Mutations in a minibinder against serine/threonine-protein kinase 1

The target was serine/threonine-protein kinase 1 from Mandibulata, possibly a single domain of it.

Target sequence: MTPGKTDDFDKNNDAEEDIFSVLMPSLMPFETVYDIGQVLGEGGFGTVYSGVRLRDGLPVAIKQVAKVKVKEWRSINNHRVPLEIYLMCKVAHIDGCIKILEFFEKTDSFIIIMERPEPAQDLYDYITAKGILEEHLARDYFRQIVKTVIACHQAGVVHRDIKDENIVVNLKSQCLKLIDFGSRAILRETFVHGF

Starting minibinder: MSEEKVDEYIELFLLYFRVYFIMRGVPEEEQEKALKRARRIMKSVAKDVGAELFIKAMEIFKETLGPEKNAEEAEKALKKRKKKKKK

Folding the sequences together gives this model.
């Protein structure tokens, strides 16, 4: 199948299948590909670990999600995946969104492999440690968030939980990445504080 | 028309920020300083990305933040921050 660019009959379905044709569950054992490190965080829907890809040392974040905790599912290529994976695939081309690299399906869980900016800090902790952001930085962060939200919307993704805890700051580049697409979007006091 | 709507959204969000500051007990002088800063930032970004895209982004934010939702989340965040400060 050629990625659709002009066929009216297949445009919507082919475009969505083309986005997902690159990201299928890995058949390799997770333990042979990645080295798992420390817990980076725990949420209601999973645990996130630091990790590295063994073949080249690439920094990754590894999220384990129990299947019983998955609330919404989508089908891609006759394979059911958690909504979170589906949404991450749809926005994988957007610089302001954390990129999914691949995922694994276990008997009772999914393992999601994501890029991990290094050094990095979530925006909530960053502002808490720094206090009021310098105006030029607050402006740049707001601009990035605006552009990212628009790009996601153009890709058909409706944000449900845009908050500082779901935004990671690359401390070297000052680039922001959204990291959670399955929850209700909420403007947090930290965005207000960062102004 | 577009610039007028940009200003409407900016003023709407400044109102959300003021309510938040009042709930936090922020002194009025500090509120005014923060609101002037926020207005400058939002106007600058609207100019940079263009009015149409700015308005669309603000509409998306508004759908997730309604006055009741914003007030409720501000109260939760205040409780969370008070816990951290007491540690």
């Amino acid at each position: 199948m050629t990625p659709g660019k002009t066929d009216d009959f297949d445009k919507n379905n082919d475009a969505e299948e083309d986005i997902f044709s690159v990201l299928m569950p890995s058949l390799m054992p997770f333990e042979t590909v990645y080295d798992i490190g420390q817990v980076l965080g725990e949420g209601g829907f999973g645990t996130v670990y630091s990790g590295v890809r063994l073949r080249d040392g690439l920094p990754v974040a590894i999220k384990q999600v129990a299947k019983v905790k998955v609330k919404e599912w989508r089908s891609i290529n006759n394979h059911r995946v958690p909504l979170e994976i589906y949404l991450m695939c749809k926005v994988a081309h957007i610089d302001g969104c954390i990129k999914i690299l691949e995922f694994f399906e276990k008997t009772d869980s999914f393992i999601i492999i994501m890029e991990r900016p290094e050094p990095a800090q979530d925006l909530y902790d960053y502002i808490t440690a720094k206090g009021i952001l310098e105006e030029h930085l607050a402006r740049d962060y707001f601009r990035q968030i605006v552009k990212t939200v628009i790009a996601c919307h153009q890709a058909g993704v409706v944000h449900r939980d845009i908050k500082d805890e779901n935004i990671v700051v690359n401390l070297k580049s000052q680039c922001l990445k959204l990291i959670d697409f399955g929850s209700r979007a909420i403007l947090r006091e930290t965005f207000v504080h960062g102004f | 028309m577009s610039e007028e709507k940009v200003d409407e959204y900016i003023e709407l969000f400044l109102l959300y920020f003021r309510v938040y500051f009042i709930m936090r007990g922020v002194p009025e002088e500090e509120q005014e300083k923060a609101l002037k800063r926020a207005r400058r930032i939002m106007k600058s970004v609207a100019k940079d990305v263009g009015a149409e895209l700015f308005i669309k982004a603000m509409e998306i934010f508004k759908e997730t933040l309604g006055p009741e939702k914003n007030a409720e989340e501000a109260e939760k965040a205040l409780k969370k921050r008070k816990k951290k400060k007491k540690k």

All structures and effects described here were computed, and none was confirmed by experiment.

Variant 1. Arg37Ala+Arg40Ser changed helix 2 of the binder. Arg37 had hydrogen-bonded to the target backbone at Leu133, Gly194 and Phe195 and rested against Glu135, with which Arg40 formed a salt bridge. In this variant, predicted recognition of the target was poorer, and the starting design was kept. The binder shifted, and both short replacements only grazed the target. Losing the charge pairing or side-chain reach around Glu135 may have been responsible.

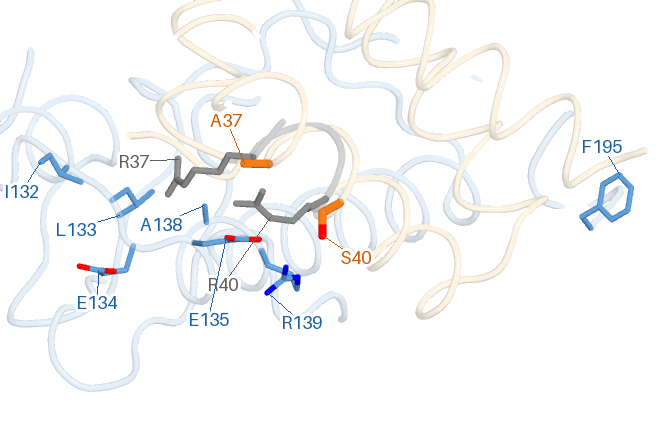
Arg37Ala+Arg40Ser near target Leu133, Glu135, Arg139 and Phe195, with old side chains in gray, new ones in orange and target residues in blue. The close-ups each come from a single predicted structure, whose polar contacts are dashed; a bond that most other predictions lack is treated as absent in the text.

Variant 2. Ala77Trp+Lys80Gly altered binder helix 4, where Ala77 had no lasting contact and Lys80 formed a salt bridge with target Glu165. The bottom line was essentially unchanged predicted binding, so neither mutation was adopted. Trp77 hydrogen-bonded to target Glu189, while Gly80 lost contact. The gain may have offset the loss, or both interactions may have mattered little.

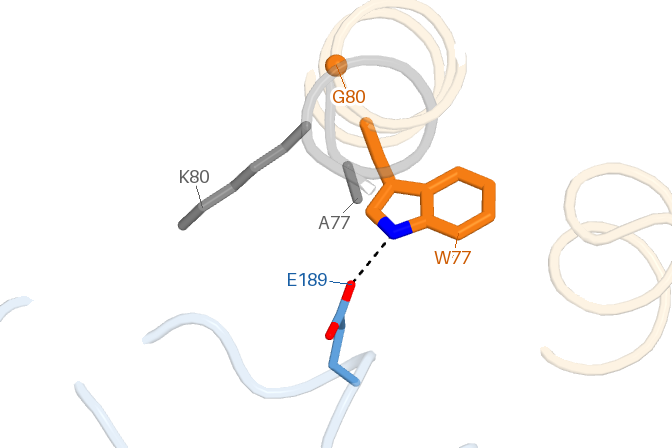
Ala77Trp+Lys80Gly near target Glu189, with the old binder superimposed on the new pose.

Variant 3. Lys56Tyr+Phe61Val lay in binder helix 3. Lys56 had touched target Ile150, and Phe61 had covered a hydrophobic patch of Phe142, Ile145, Val146 and Val149. With these mutations, the binder was predicted to hold the target less firmly, and they were discarded. Tyr56 kept the Ile150 contact and added a hydrogen bond to target His153, but Val61 made no stable contact. Valine was probably too short to replace the aromatic ring.

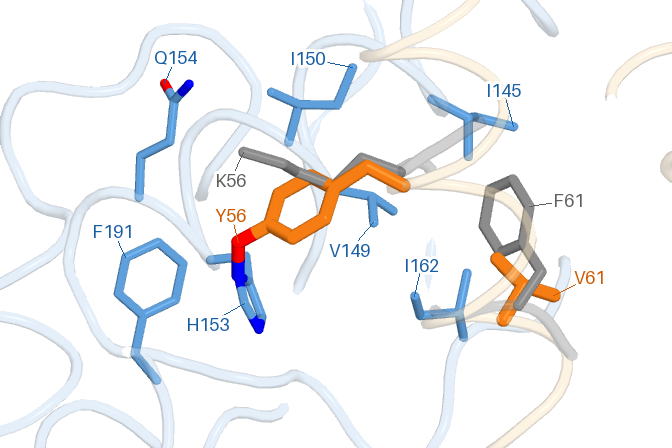
Phe61Val and Lys56Tyr beside target Ile145, Val149, Ile150 and His153.

Variant 4. Tyr20His+Arg37Met affected binder helices 1 and 2. Tyr20 had hydrogen-bonded to target Glu189 and touched Val192, while Arg37 bonded to the target backbone and lay against Glu135. According to the prediction, the pair made the binder better at holding the target, and this became the best design so far. His20 had no persistent contact, Met37 stayed against Glu135, and in the shifted pose binder Ile41 reached target Ala138. The contacts did not readily explain the gain, although helix 2 may have seated better. The hydrogen bonds of Arg37 appeared dispensable, pointing to Arg40Ser or the small size of Ala37 as the problem in variant 1.

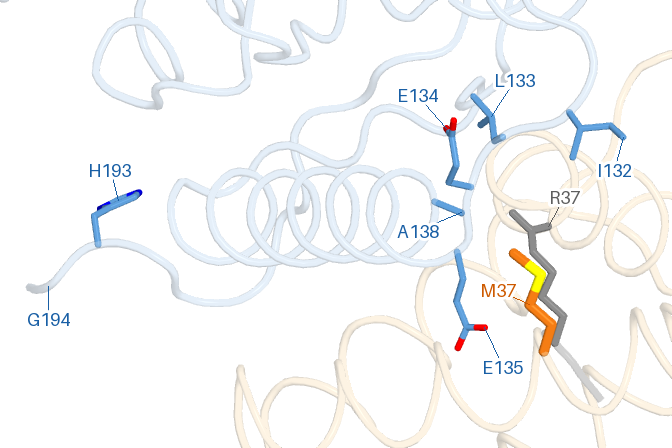
Arg37Met near target Leu133, Glu135, Ala138 and Gly194.

Variant 5. Thr64Ile+Glu73Tyr changed binder helices 3 and 4. Thr64 had rested on target Arg160, and Glu73 had only brushed Ile162 and Lys163. In this variant, modelled recognition of the target was intact but no better, and variant 4 remained the best design so far. The pose moved, Ile64 touched both Arg160 and Ile162, and Tyr73 made no lasting contact. Extra hydrophobic contact with this target loop seemed to offer little.

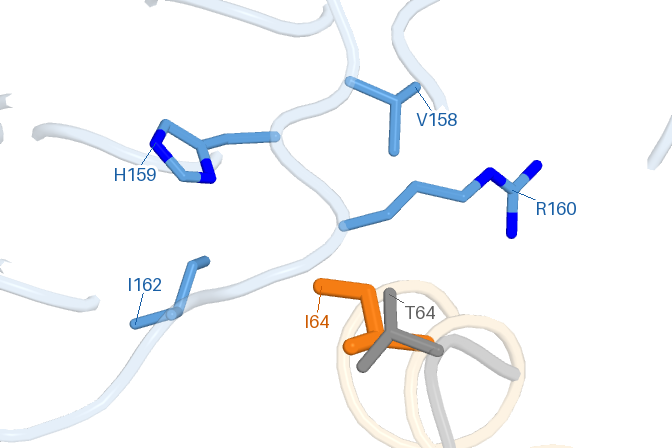
Thr64Ile beside target Val158, His159, Arg160 and Ile162.

Variant 6. Asp48Pro+Val49Glu replaced neighbors in binder helix 2. Asp48 had formed a salt bridge with target Arg143, and Val49 had sat against Val146 and Lys147. The net result was much poorer predicted binding, and the pair was dropped. No reliable pose emerged from which to read new contacts. Proline removed a charge partner and could have distorted the helix, while glutamate may have placed a charge against hydrophobic Val146.

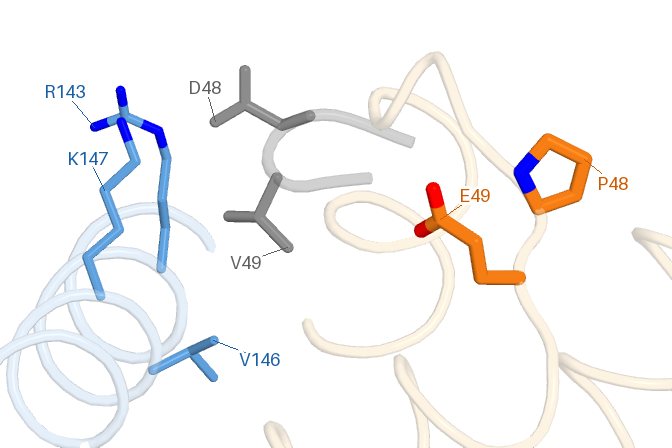
Val49Glu and Asp48Pro near target Arg143, Val146 and Lys147, with the variant superimposed on the earlier design's pose.

Variant 7. Ile41Leu+Glu73Lys combined changes in binder helices 2 and 4. Ile41 had nestled among target Glu135, Ala138, Arg139 and Phe142, whereas Glu73 lay at the fringe near Ile162 and Lys163. With this pair, the binder was expected to hold the target far less firmly, and neither change was kept. The pose shifted, Leu41 retained only Ala138 and Arg139, and binder Ala57 lost target Val146. Lys73 had no stable contact. Leucine branches farther from the backbone than isoleucine and may have fitted poorly, although the charge reversal at position 73 could also have contributed.

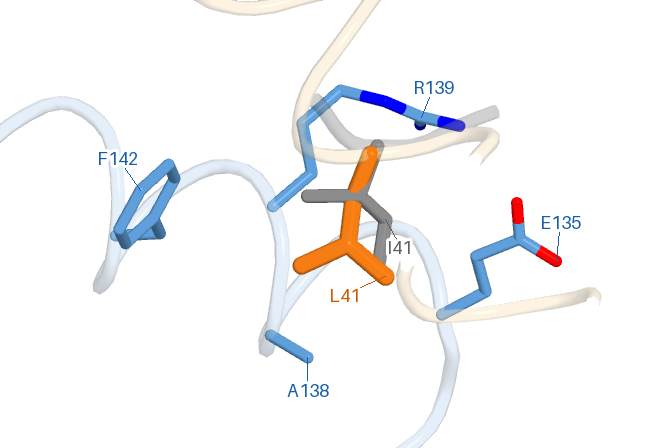
Ile41Leu among target Glu135, Ala138, Arg139 and Phe142.

Variant 8. Leu53Lys+Ala57Leu lay in binder helix 3. Both original residues had touched target Ile150, and Ala57 also met Val146. According to the prediction, these mutations made the binder much worse at holding the target, so variant 4 was retained. The complex could not be modelled with confidence. Leucine may have overfilled a space suited to alanine, or lysine may have weakened the hydrophobic contact with Ile150.

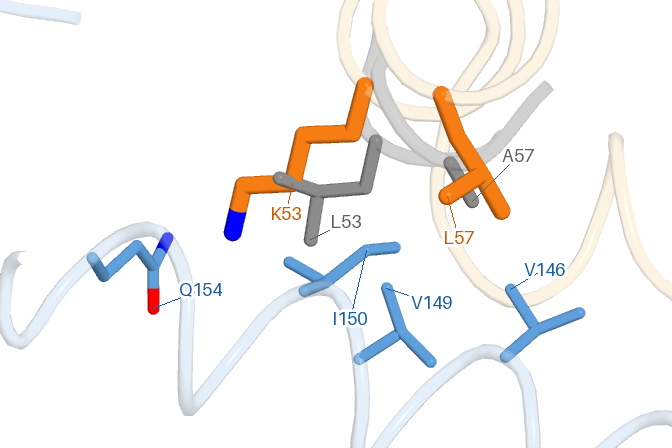
Ala57Leu and Leu53Lys near target Val146, Val149, Ile150 and Gln154.

Variant 9. Ser44Asp+Leu53Lys changed binder helices 2 and 3, where Ser44 had leaned on target Arg139 and Leu53 on Ile150. In this variant, predicted recognition of the target was better, making it the best design so far and the basis for subsequent variants. Asp44 formed a salt bridge with Arg139, Lys53 still touched Ile150, and a shift in pose brought binder Lys56 against target His153. The new charge pair was a plausible source of the gain, though it was not tested alone. Lysine's aliphatic stem apparently served at position 53, which made Ala57Leu the likelier cause of the loss in variant 8.

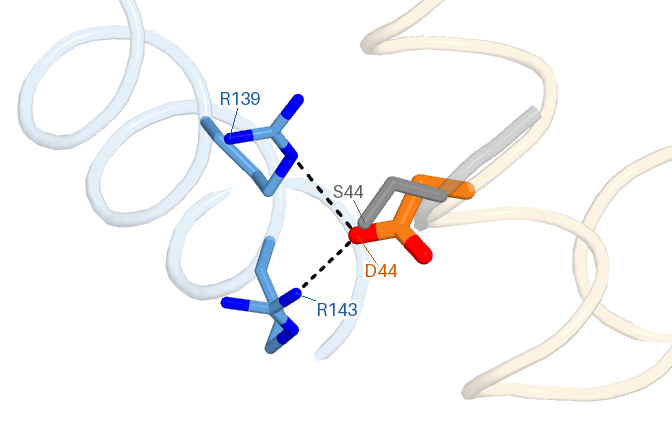
Ser44Asp beside target Arg139 and Arg143.

Variant 10. Ile60Leu+Phe61Asn altered binder helix 3. Ile60 had contacted target Val149 and His153, and Phe61 had spanned Phe142, Ile145, Val146, Val149 and Ile162. The outcome was a large drop in predicted binding, and the mutations were set aside. In the altered pose, Leu60 touched target His153 and Val158, while Asn61 merely skimmed Val149, His159 and Ile162. A small polar amide probably could not cover the hydrophobic patch, consistent with variant 3.

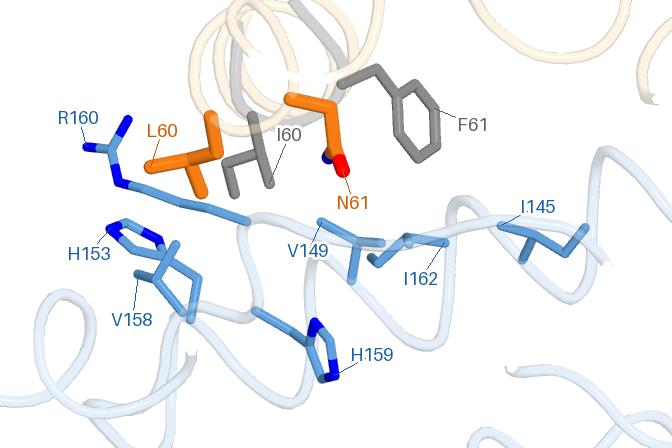
Phe61Asn and Ile60Leu near target Ile145, Val149, His153, Val158 and Ile162.

Variant 11. Val45Ala+Phe61Ser shortened side chains in binder helices 2 and 3. Val45 had lain against target Phe142, Arg143 and Val146, and Phe61 had occupied the adjoining hydrophobic patch. With both mutations, the modelled binder held the target far less firmly, and variant 9 stayed in place. No dependable binding arrangement was found. Both changes removed nonpolar surface that had covered Phe142 and Val146, probably hollowing out the center of the interface.

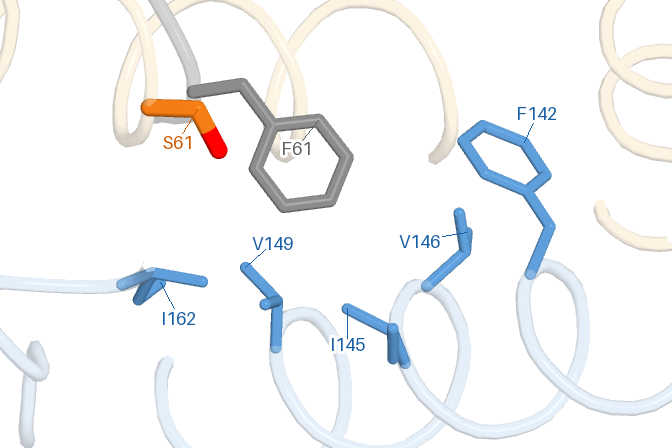
Phe61Ser facing target Phe142, Ile145, Val146, Val149 and Ile162.

Variant 12. Ile41Val+Lys56Tyr involved binder helices 2 and 3. Ile41 had touched target Glu135, Ala138, Arg139 and Phe142, and Lys56 had touched His153. According to the prediction, the pair left the binder about as good at holding the target, and it was not carried forward. The pose shifted, with Val41 keeping Arg139 and Phe142. Tyr56 hydrogen-bonded to His153 and reached target Val149 and Phe195, while binder Ile60 lost His153. Valine shares isoleucine's β-branch and, unlike leucine, preserved the Phe142 contact, which may explain its tolerance, though Tyr56 could have masked a cost. The result also pointed to Phe61Val as the liability in variant 3.

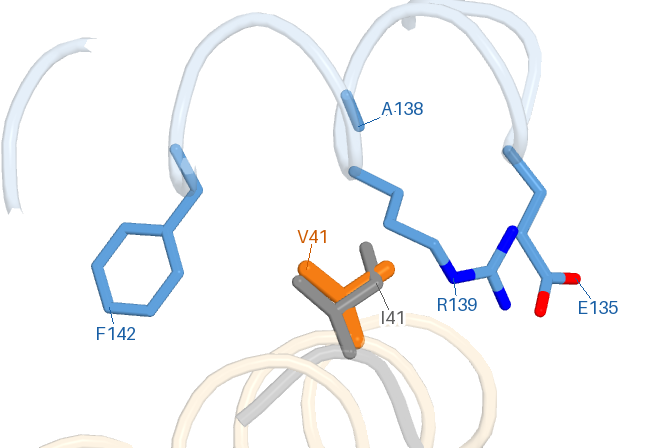
Ile41Val among target Glu135, Ala138, Arg139 and Phe142.

Variant 13. Thr64Ala+Lys82Arg changed binder helices 3 and 4. Thr64 had only glanced off the target loop from His159 to Ile162, and Lys82 had no regular partner. On balance, predicted binding was little affected, and variant 9 was retained. Ala64 rested against target Arg160, and Arg82 remained unengaged. Since both isoleucine and alanine had been accommodated, position 64 appeared to be permissive.

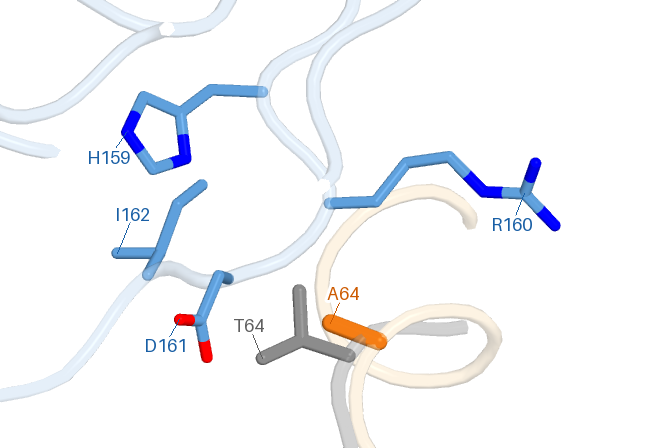
Thr64Ala beside target His159, Arg160, Asp161 and Ile162.

Variant 14. Ile41Gln+Val49Gln introduced amides into binder helix 2. Ile41 had filled the space by target Glu135, Ala138, Arg139 and Phe142, and Val49 had met Val146 and Lys147. With these mutations, the binder was predicted to hold the target much less firmly, and both were rejected. The model gave no trustworthy pose. Longer, polar side chains probably suited these compact nonpolar contacts poorly, although their separate effects were unresolved.

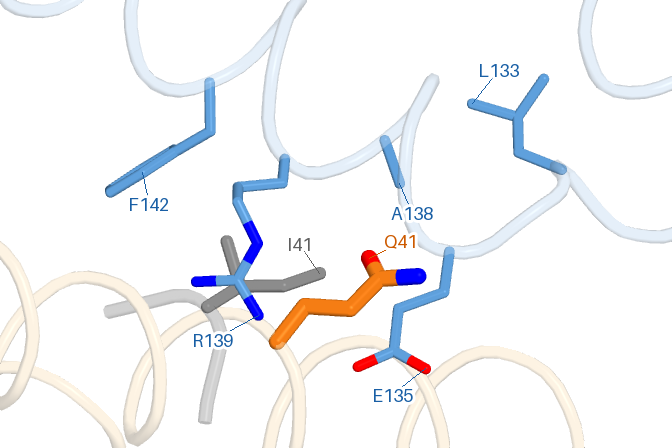
Ile41Gln near target Leu133, Glu135, Ala138, Arg139 and Phe142.

Variant 15. Asp44Asn+Phe54Pro altered binder helices 2 and 3. Asp44 had formed a salt bridge with target Arg139, and Phe54 had pressed against Phe142. According to the prediction, the pair made the binder far worse at holding the target, and it was not kept. Its placement on the target was uncertain. Asparagine removed the negative charge, but earlier designs had docked with neutral serine there. Proline, which removed an aromatic contact and could disrupt helix 3, was therefore the stronger suspect.

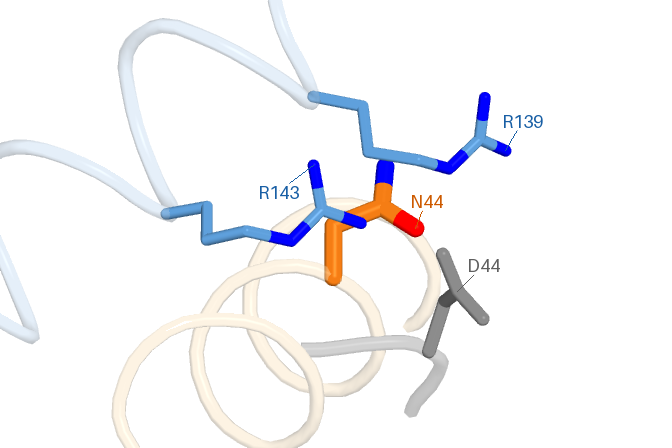
Asp44Asn near target Arg139 and Arg143, with the variant superimposed on the earlier design's pose.

The best design overall was variant 9, carrying Tyr20His+Arg37Met+Ser44Asp+Leu53Lys. It was predicted to bind better than the starting design, with a confidently modelled interface.

Final minibinder: MSEEKVDEYIELFLLYFRVHFIMRGVPEEEQEKALKMARRIMKDVAKDVGAEKFIKAMEIFKETLGPEKNAEEAEKALKKRKKKKKK

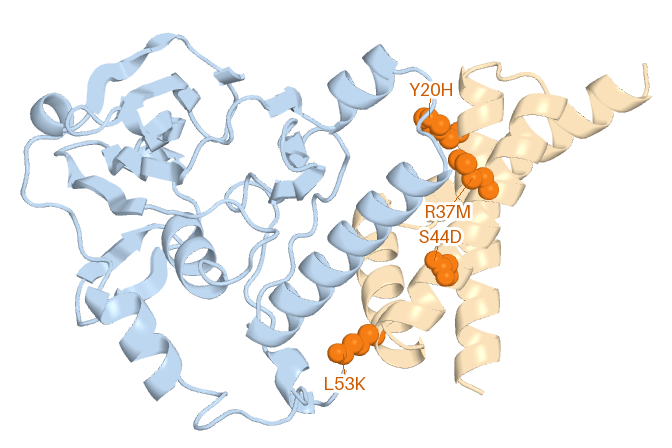
The whole final complex, with the target in pale blue, the binder in pale orange and side chains differing from the start as orange spheres.

The predictions favored a binder whose helices 2 and 3 covered the target's hydrophobic surface around Phe142, Ile145, Val146, Val149 and Ile150. This appeared to call for a large aromatic residue at binder position 61, β-branched nonpolar residues at 41, 45 and 49, a small residue at 57, and support from Met42, Phe54 and Ile60. Complementary charges bordered this core: binder Asp44 paired with target Arg139, Asp48 with Arg143 and Lys147, Arg40 with Glu135, and Glu63 with Arg188. Binder positions 53, 56 and 64 tolerated substitution, and the original hydrogen bonds from positions 20 and 37 were not required.

Because mutations came in pairs, these individual preferences remained inferences. The predictions argued against shrinking Phe61, enlarging Ala57, placing leucine at 41, putting polar residues at 41 or 49, shortening Arg37 and Arg40 together, and introducing proline into either interface helix.